# Side-chain swaps in an antibody Fv against a Clostridium botulinum mobilization protein

The target was a mobilization protein from Clostridium botulinum, or possibly one domain of it.

Target sequence: MKKTKIEIRLTEVQKEDIKLRAKNKSLKMSEYILNKIYENPESTNDIKDLLRFNIKELLRLKVEYLNQKKECDDANKNKKIENKLVDLDKIITTLTAMLNDEEFNF

The site was mostly helical. Hydrophobic Ile55, Leu59, Val63 and Leu99 lay among basic Lys48, Arg52, Lys56, Arg60 and Lys62, while a loop beyond Asn100 carried acidic Glu102 and Glu103.

Starting Fv: VH: EVQLLESGGGLVQPGGSLRLSCAASGFTFSNFKMNWVRQAPGKGLEWVSSITGRRGSTYYADSLKGRFTISRDNSKNTLYLQMNSLRAEDTAVYYCARPGPANSLIWGQGTLVTVSS VL: QSVLTQPPSASGTPGQRVTISCTGTSSNIGVTVGVSWYQQLPGTAPKLLIYGDIVRASGVPNRFSGSKSGTSASLAISGLRSEDFADYYCGTTDSSDRTYVFGGGTRLEIK

The predicted pose of the binder on its target:
């Protein structure tokens, strides 16, 4: 039987949460994800809840960076914050797209 | 620069049919669920239909009772709405919309559909 | 009937602050990734103001702010200006993320 693989980009928060949940069931991350997808129709809802949680945390982080940028007088530090905001926006957009695609396969 | 441009609206008699198009650019169209949202004159916003990016799974508001068909052509970056058995209450501006961050919507300019004898 | 409840109108004078409420349920605002706010100027398409309850869209002045508590969300507009005359809609998805639900809209008048 030919095996294939997928690659999934995650935030540190997402990765640590999945890792912890898998460890609590004595599973590898991949085994945990596959079990949730194929074992129960509700496994899709658990992945969506994880996406919603991480999007909410990223939105809070974005507000924090915007506040730091507003109070920052240093042009070099301000540019570094702006670069982080650009990356954060890309991640939020990507996770939102994943949340809204019902045929999305992890 | 996400751009959504609707076309195909116009005047049609009750019982008639009309096909709307939405030309999309500035993003990878096939990665995004697409939506139609309408607004009757002087009224609020009403979600009509959505279609997922790759499999093309479709969802409709219950009030449409199978009269409308959403579709897409990912090779042409175009979203469609086929409207059949049109009624006066279908008179509205029809907006093409893409998901933005956190389930927000990014809107086109709209196309007016008028259903009148 | 709209799924989300907004007051049908609000008013203020230039320079004042106004708040527009949006009340939902545990199956939409209480569980979704966020509430969005849209401004619709007369004769134009809706424009995103706020997403994710609290985040201003690019180019939106900081006198617009959003908040959420439980199953209710609020849009606050400070320093009211005559150009703020518009209809304001809240929106979100339901718990399935398949459908979008909106408030009935609030017409803001500047007196």
């Amino acid at each position: 039987m030919k095996k294939t693989k997928i690659e999934i980009r995650l935030t540190e928060v997402q990765k640590e949460d999945i890792k912890l949940r898998a460890k609590n069931k004595s599973l590898k991350m991949s085994e945990y994800i596959l079990n949730k997808i194929y074992e129960n129709p509700e496994s899709t809802n658990d992945i969506k809840d994880l996406l919603r949680f991480n999007i909410k945390e990223l939105l809070r982080l974005k507000v924090e960076y915007l506040n730091q940028k507003k109070e920052c007088d240093d042009a070099n530090k301000n540019k570094k914050i702006e670069n982080k905001l650009v990356d954060l926006d890309k991640i939020i957009t990507t996770l939102t797209a994943m949340l809204n695609d019902e045929e999305f396969n992890f | 620069e996400v751009q959504l441009l609707e076309s195909g609206g116009g005047l049609v008699q009750p019982g008639g049919s009309l096909r709307l198009s939405c030309a999309a650019s500035g993003f990878t169209f096939s990665n995004f669920k697409m939506n139609w949202v309408r607004q009757a004159p002087g009224k609020g916003l009403e979600w009509v239909s959505s279609i997922t990016g790759r499999r093309g799974s479709t969802y409709y508001a219950d009030s449409l009772k199978g009269r409308f068909t959403i579709s897409r052509d990912n090779s042409k970056n175009t979203l469609y709405l086929q409207m059949n058995s049109l009624r006066a209450e279908d008179t509205a501006v029809y907006y093409c919309a893409r998901p933005g961050p956190a389930n927000s919507l990014i809107w086109g300019q709209g196309t007016l559909v008028t259903v009148s004898s | 009937q709209s799924v989300l409840t907004q007051p049908p109108s609000a008013s203020g004078t230039p320079g004042q602050r106004v708040t527009i409420s949006c009340t939902g349920t545990s199956s939409n605002i209480g569980v979704t990734v966020g509430v969005s706010w849209y401004q619709q100027l007369p004769g134009t398409a809706p424009k995103l103001l706020i997403y994710g309850d609290i985040v201003r869209a690019s180019g939106v002045p900081n006198r617009f702010s959003g908040s959420k508590s439980g199953t209710s969300a609020s849009l606050a507009i400070s320093g009211l200006r005559s150009e703020d005359f518009a209809d304001y809609y809240c929106g979100t998805t339901d718990s399935s993320d398949r459908t979008y639900v909106f408030g009935g809209g609030t017409r803001l008048e500047i007196k």

Numbering runs sequentially along each chain; antibody residues are marked VH or VL, and unmarked residues belong to the target. All structures and outcomes were predictions, with no measured affinities behind them. Each candidate was compared with the template, the best design up to that point, from which it was made.

## VH alanine 102 to valine, VL aspartate 97 to glutamate

This candidate was more likely to bind, by the model, and became the template. In CDR-H3, VH Val102 packed against Ile55 and Leu59, where alanine had made a backbone hydrogen bond to Thr96. In CDR-L3, VL Glu97 preserved the salt bridges to Lys48 and Arg52. Elsewhere, VL Val31 gained contact with Arg52, and VL Ile54 with Arg60. Added hydrophobic burial plausibly helped, although neither swap was tested alone.

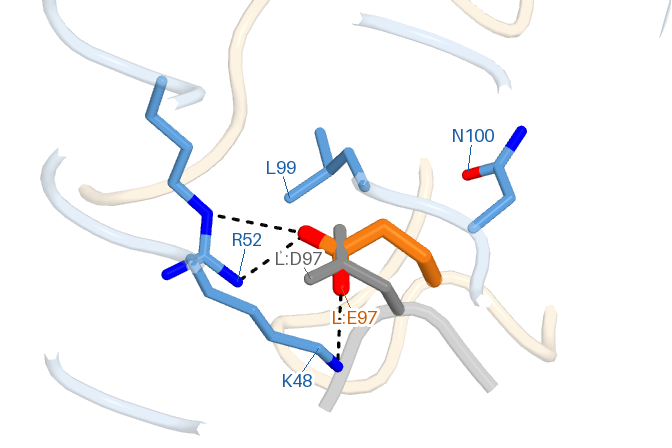
VL aspartate 97 (old side chain, gray) to glutamate (new, orange), with target Lys48, Arg52, Leu99 and Asn100 (blue). In every panel, a dashed line is a polar contact in that particular model; the description keeps to bonds found in a majority of the models.

## VH lysine 33 to arginine, VL threonine 32 to serine

The model again judged binding more likely, and both swaps entered the template. VH Arg33 in CDR-H1 kept lysine's salt bridge to Glu102, and VL Ser32 in CDR-L1 kept the backbone hydrogen bond to Lys56. Such similar contacts left the gain unexplained.

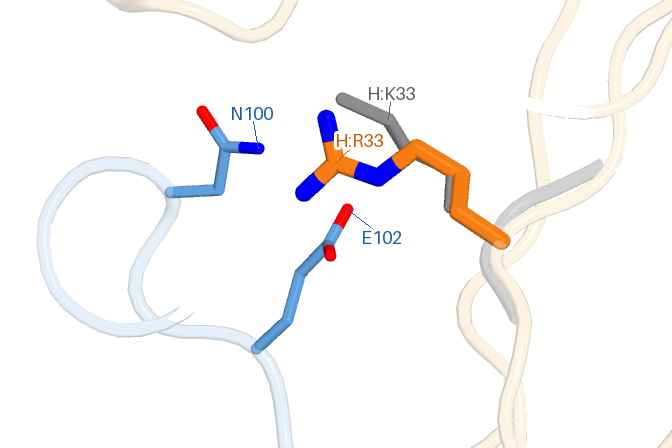
VH lysine 33 to arginine, with Asn100 and Glu102.

## VL valine 31 to tryptophan, VL valine 33 to methionine

Predicted binding became far less likely, and the template stood. Both CDR-L1 valines had rested against Arg52, with VL Val33 also reaching Ile55 and Leu99. No reliable pose emerged, perhaps because the larger side chains did not fit.

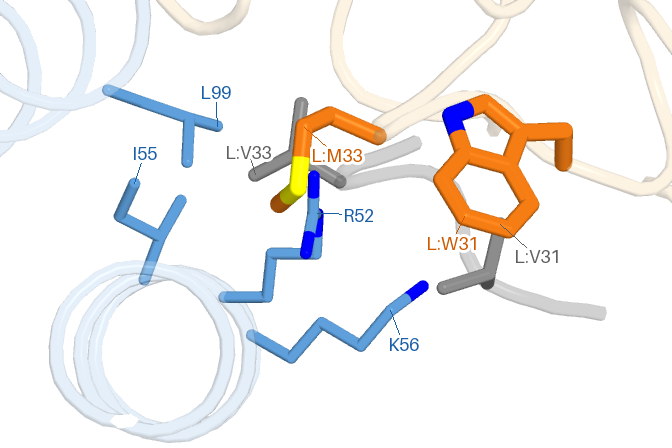
VL valine 31 to tryptophan and valine 33 to methionine, with Arg52, Ile55, Lys56 and Leu99.

## VL isoleucine 54 to leucine, VL serine 96 to glutamine

This pair was rated less likely to bind and was dropped. In CDR-L2, VL Leu54 retained isoleucine's contact with Val63 but lost Arg60, while either residue at VL 96 only grazed Lys48. Isoleucine's branching may have suited the surface better.

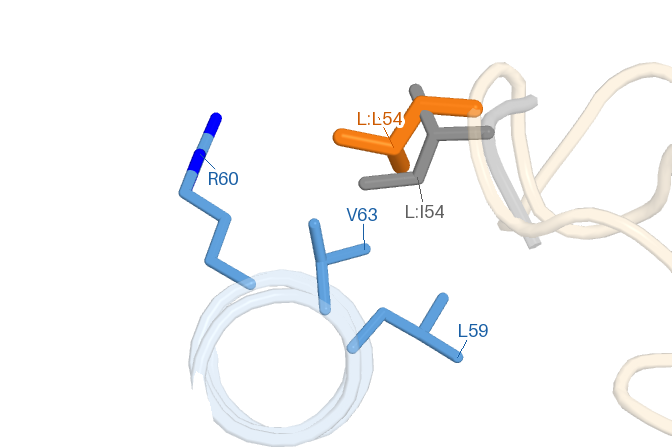
VL isoleucine 54 to leucine, with Leu59, Arg60 and Val63.

## VH valine 102 to tyrosine, VL glutamate 97 to glutamine

The model found this candidate far less likely to bind and could not place it with confidence. Tyrosine may have crowded Ile55 and Leu59, and glutamine lacked the charge for the Arg52 salt bridge.

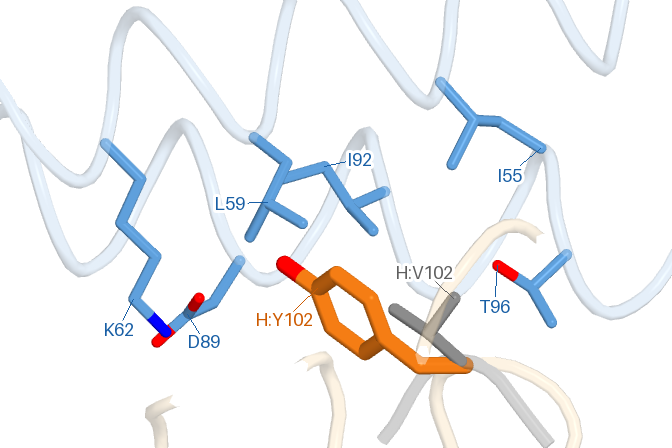
VH valine 102 to tyrosine, with Ile55, Leu59, Ile92 and Thr96.

## VH arginine 54 to histidine, VH asparagine 103 to glutamate

Binding was computed to be much less likely, with no dependable pose. VH Arg54 in CDR-H2 had only brushed Glu103 and Asn105, whereas VH Asn103 had hydrogen-bonded to Asn100. A longer, charged glutamate may have been a poor substitute for that neutral amide.

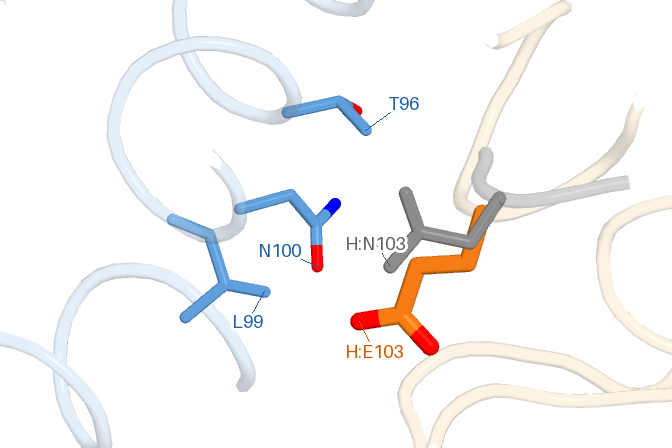
VH asparagine 103 to glutamate, with Thr96, Leu99 and Asn100.

## VH valine 102 to alanine, VL glycine 52 to leucine

These swaps made binding far less likely in the model and left the pose uncertain. Alanine trimmed the side chain that had covered Ile55 and Leu59. VL Gly52 had lain just within reach of Leu59, possibly leaving no room for leucine.

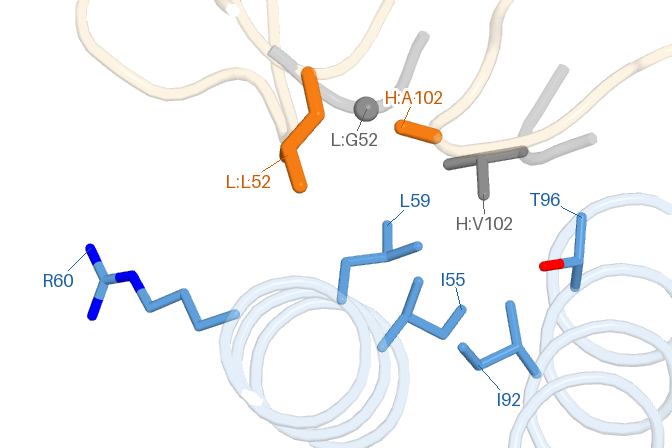
VH valine 102 to alanine and VL glycine 52 to leucine, with Ile55, Leu59 and Arg60.

## VH valine 102 to leucine, VL isoleucine 54 to tyrosine

The candidate was predicted to be much less likely to bind. Two beta-branched residues, one on Ile55 and Leu59 and the other on Arg60 and Val63, had given way to larger ones. Poor fit was plausible, but no trustworthy pose was available to show it.

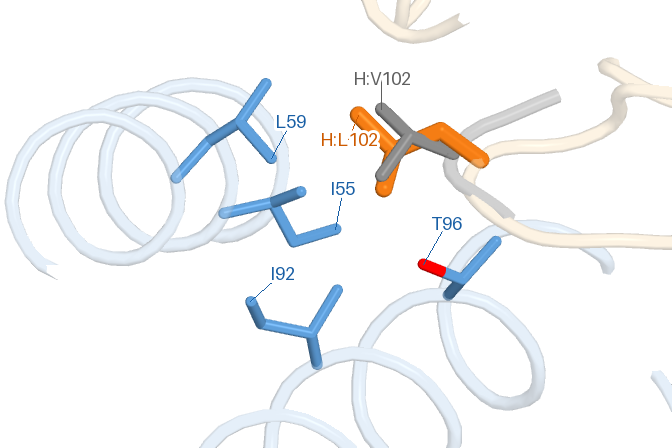
VH valine 102 to leucine, with Ile55, Leu59, Ile92 and Thr96.

## VL serine 32 to arginine, VL glutamate 97 to arginine

The modelled likelihood of binding fell sharply, and no pose was convincing. The original residues had engaged Lys56 and Arg52, so the arginines probably brought repulsion as well as removing a salt bridge.

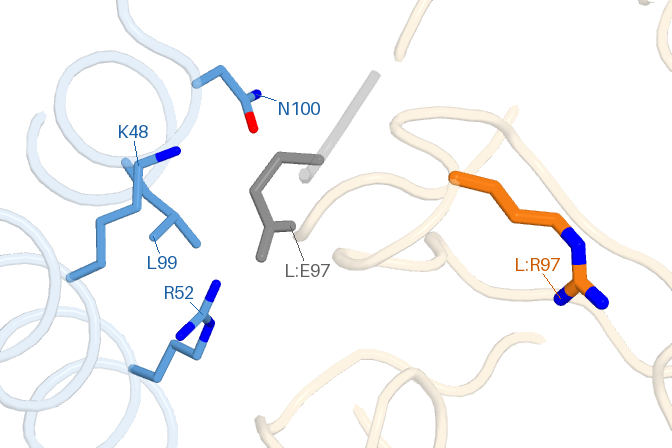
VL glutamate 97 to arginine, laid onto the template's pose, with Lys48, Arg52, Leu99 and Asn100.

## VH arginine 33 to asparagine, VL valine 55 to glutamate

By the model, this Fv was far less likely to bind. VH Asn33 lost the salt bridge to Glu102, VL Glu55 kept Leu59 but lost Lys62 despite their opposite charges, and VL Ile54 slipped off Arg60. New contacts from VH Thr52 to Glu102 and VL Ser95 to Lys48 evidently did not compensate.

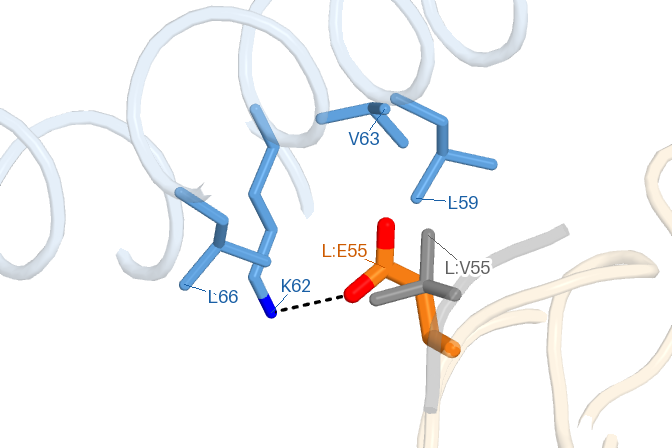
VL valine 55 to glutamate, with Leu59, Lys62, Val63 and Leu66.

## VH asparagine 103 to glycine, VL serine 32 to glycine

The two glycines left predicted binding much less likely and the pose unresolved. One removed the amide that had met Asn100. The other could in principle have kept the backbone bond to Lys56, but both may have loosened their loops.

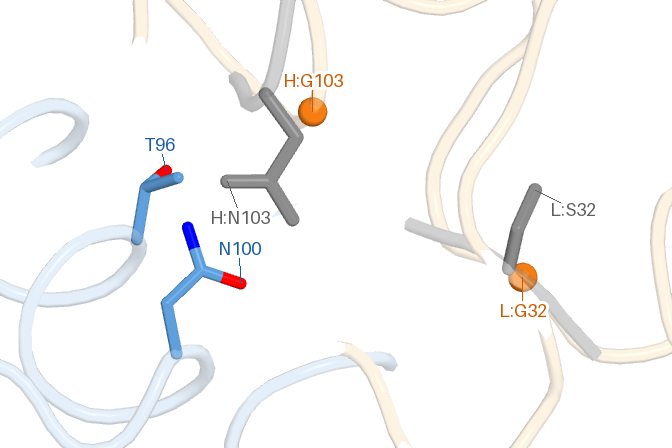
VH asparagine 103 and VL serine 32 to glycine, with Thr96 and Asn100.

## VH arginine 55 to histidine, VL tyrosine 51 to glutamine

The calculation made binding far less likely. VH His55 still touched Glu103, but without arginine's salt bridge, as expected of a mostly neutral side chain. In the framework, VL Gln51 lost tyrosine's hydrogen bond to Lys62.

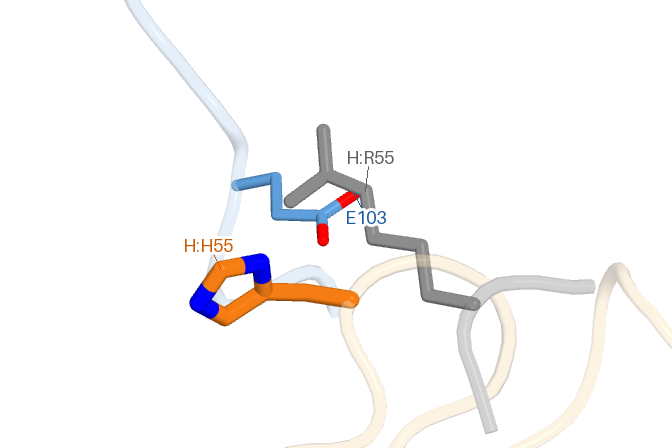
VH arginine 55 to histidine, with Glu103.

## VH valine 102 to phenylalanine, VL serine 95 to valine

This candidate was also much less likely to bind, according to the model, and had no credible pose. Like tyrosine, phenylalanine may have been too bulky against Ile55 and Leu59. VL Val95 might also have disturbed the backbone hydrogen bond to Arg52.

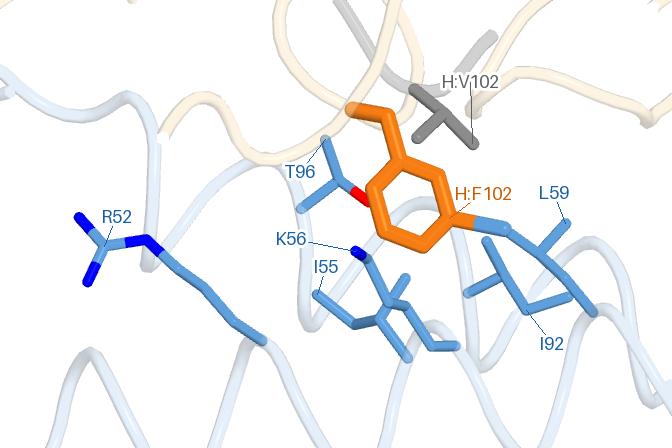
VH valine 102 to phenylalanine, with Ile55, Leu59, Ile92 and Thr96.

## VL valine 33 to asparagine, VL isoleucine 54 to alanine

The predicted chance of binding dropped steeply, with no secure placement. Asparagine put a polar group where valine had met Ile55 and Leu99, and alanine was probably too short to span Arg60 and Val63.

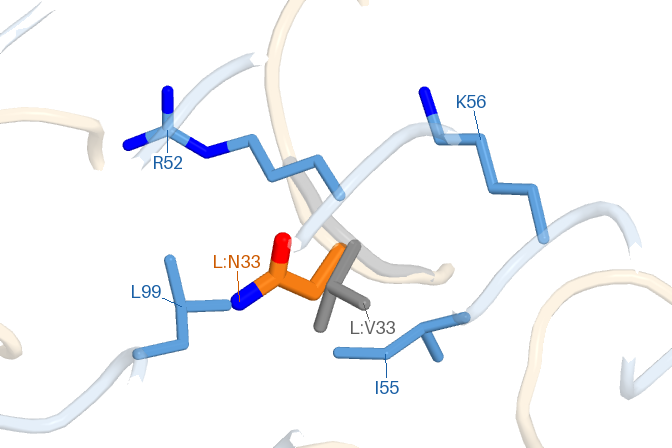
VL valine 33 to asparagine, laid onto the template's pose, with Arg52, Ile55, Lys56 and Leu99.

## VH valine 102 to alanine, VL valine 31 to glycine

Shrinking both valines made the Fv far less likely to bind in the model. VH Ala102 only skimmed Ile55, Leu59 and Thr96, and VL Gly31 kept its backbone bond to Arg52 but lost the packing. Although some contacts formed elsewhere, VH Arg33 lost its salt bridge to Glu102 and VL Ile54 left Arg60, suggesting that the valines had helped seat the wider interface.

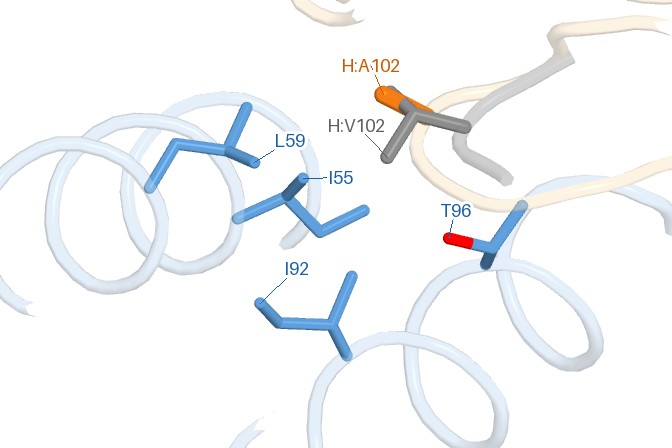
VH valine 102 to alanine, with Ile55, Leu59, Ile92 and Thr96.

## VL tyrosine 51 to histidine, VL glutamate 97 to lysine

The model rated binding much less likely. VL His51 scarcely reached Lys62, and VL Lys97 held no steady contact, probably repelled by Arg52. The pose shifted, separating VH Val102 from Ile55 and breaking the backbone bond from VL Ser95 to Arg52.

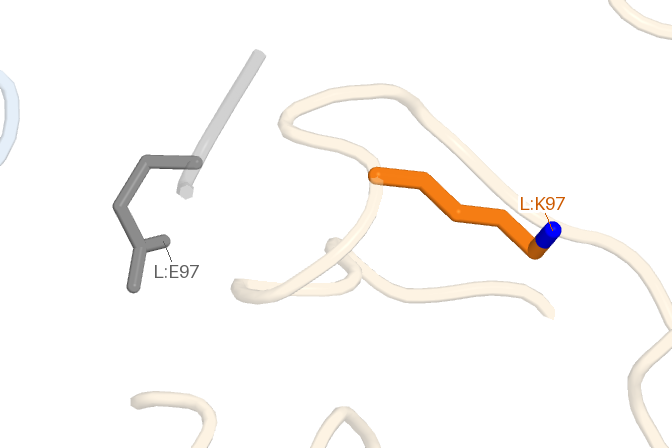
VL glutamate 97 to lysine, with the template laid onto the new pose and no target residue near enough to draw.

## What the predictions favored

The best design was the second candidate, carrying VH Arg33, VH Val102, VL Ser32 and VL Glu97. By the model it was far more likely to bind than the starting Fv, with moderate confidence in its interface.

Final Fv: VH: EVQLLESGGGLVQPGGSLRLSCAASGFTFSNFRMNWVRQAPGKGLEWVSSITGRRGSTYYADSLKGRFTISRDNSKNTLYLQMNSLRAEDTAVYYCARPGPVNSLIWGQGTLVTVSS VL: QSVLTQPPSASGTPGQRVTISCTGTSSNIGVSVGVSWYQQLPGTAPKLLIYGDIVRASGVPNRFSGSKSGTSASLAISGLRSEDFADYYCGTTDSSERTYVFGGGTRLEIK

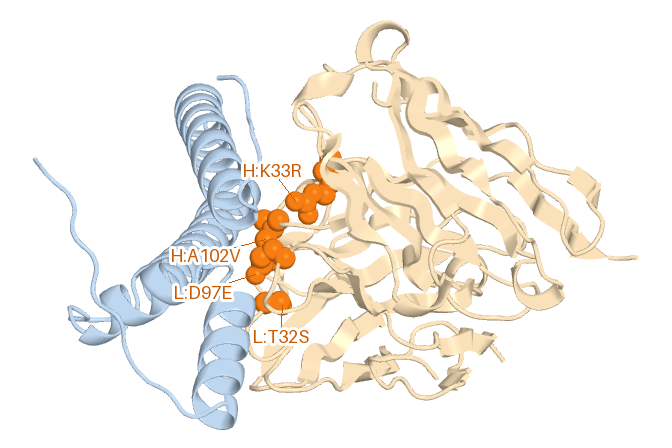
The final complex, with the target pale blue, the Fv pale orange and side chains changed from the start as orange spheres.

Because swaps came in pairs, preferences at single positions remained inferences. On the hydrophobic surface, the predictions favored compact, beta-branched side chains: VH Val102 on Ile55 and Leu59, VL Val33 on Ile55 and Leu99, and VL Val31, Ile54 and Val55 alongside. Around these they favored complementary charge, with VL Glu97 facing Arg52 and VH Arg33 and Arg55 facing the acidic loop. Hydrogen bonds from VH Asn103 to Asn100 and from VL Tyr51 to Lys62 completed the pattern. They disfavored candidates that enlarged, trimmed or added polarity to the packing residues, removed those polar partners, or set positive charge against the basic helix.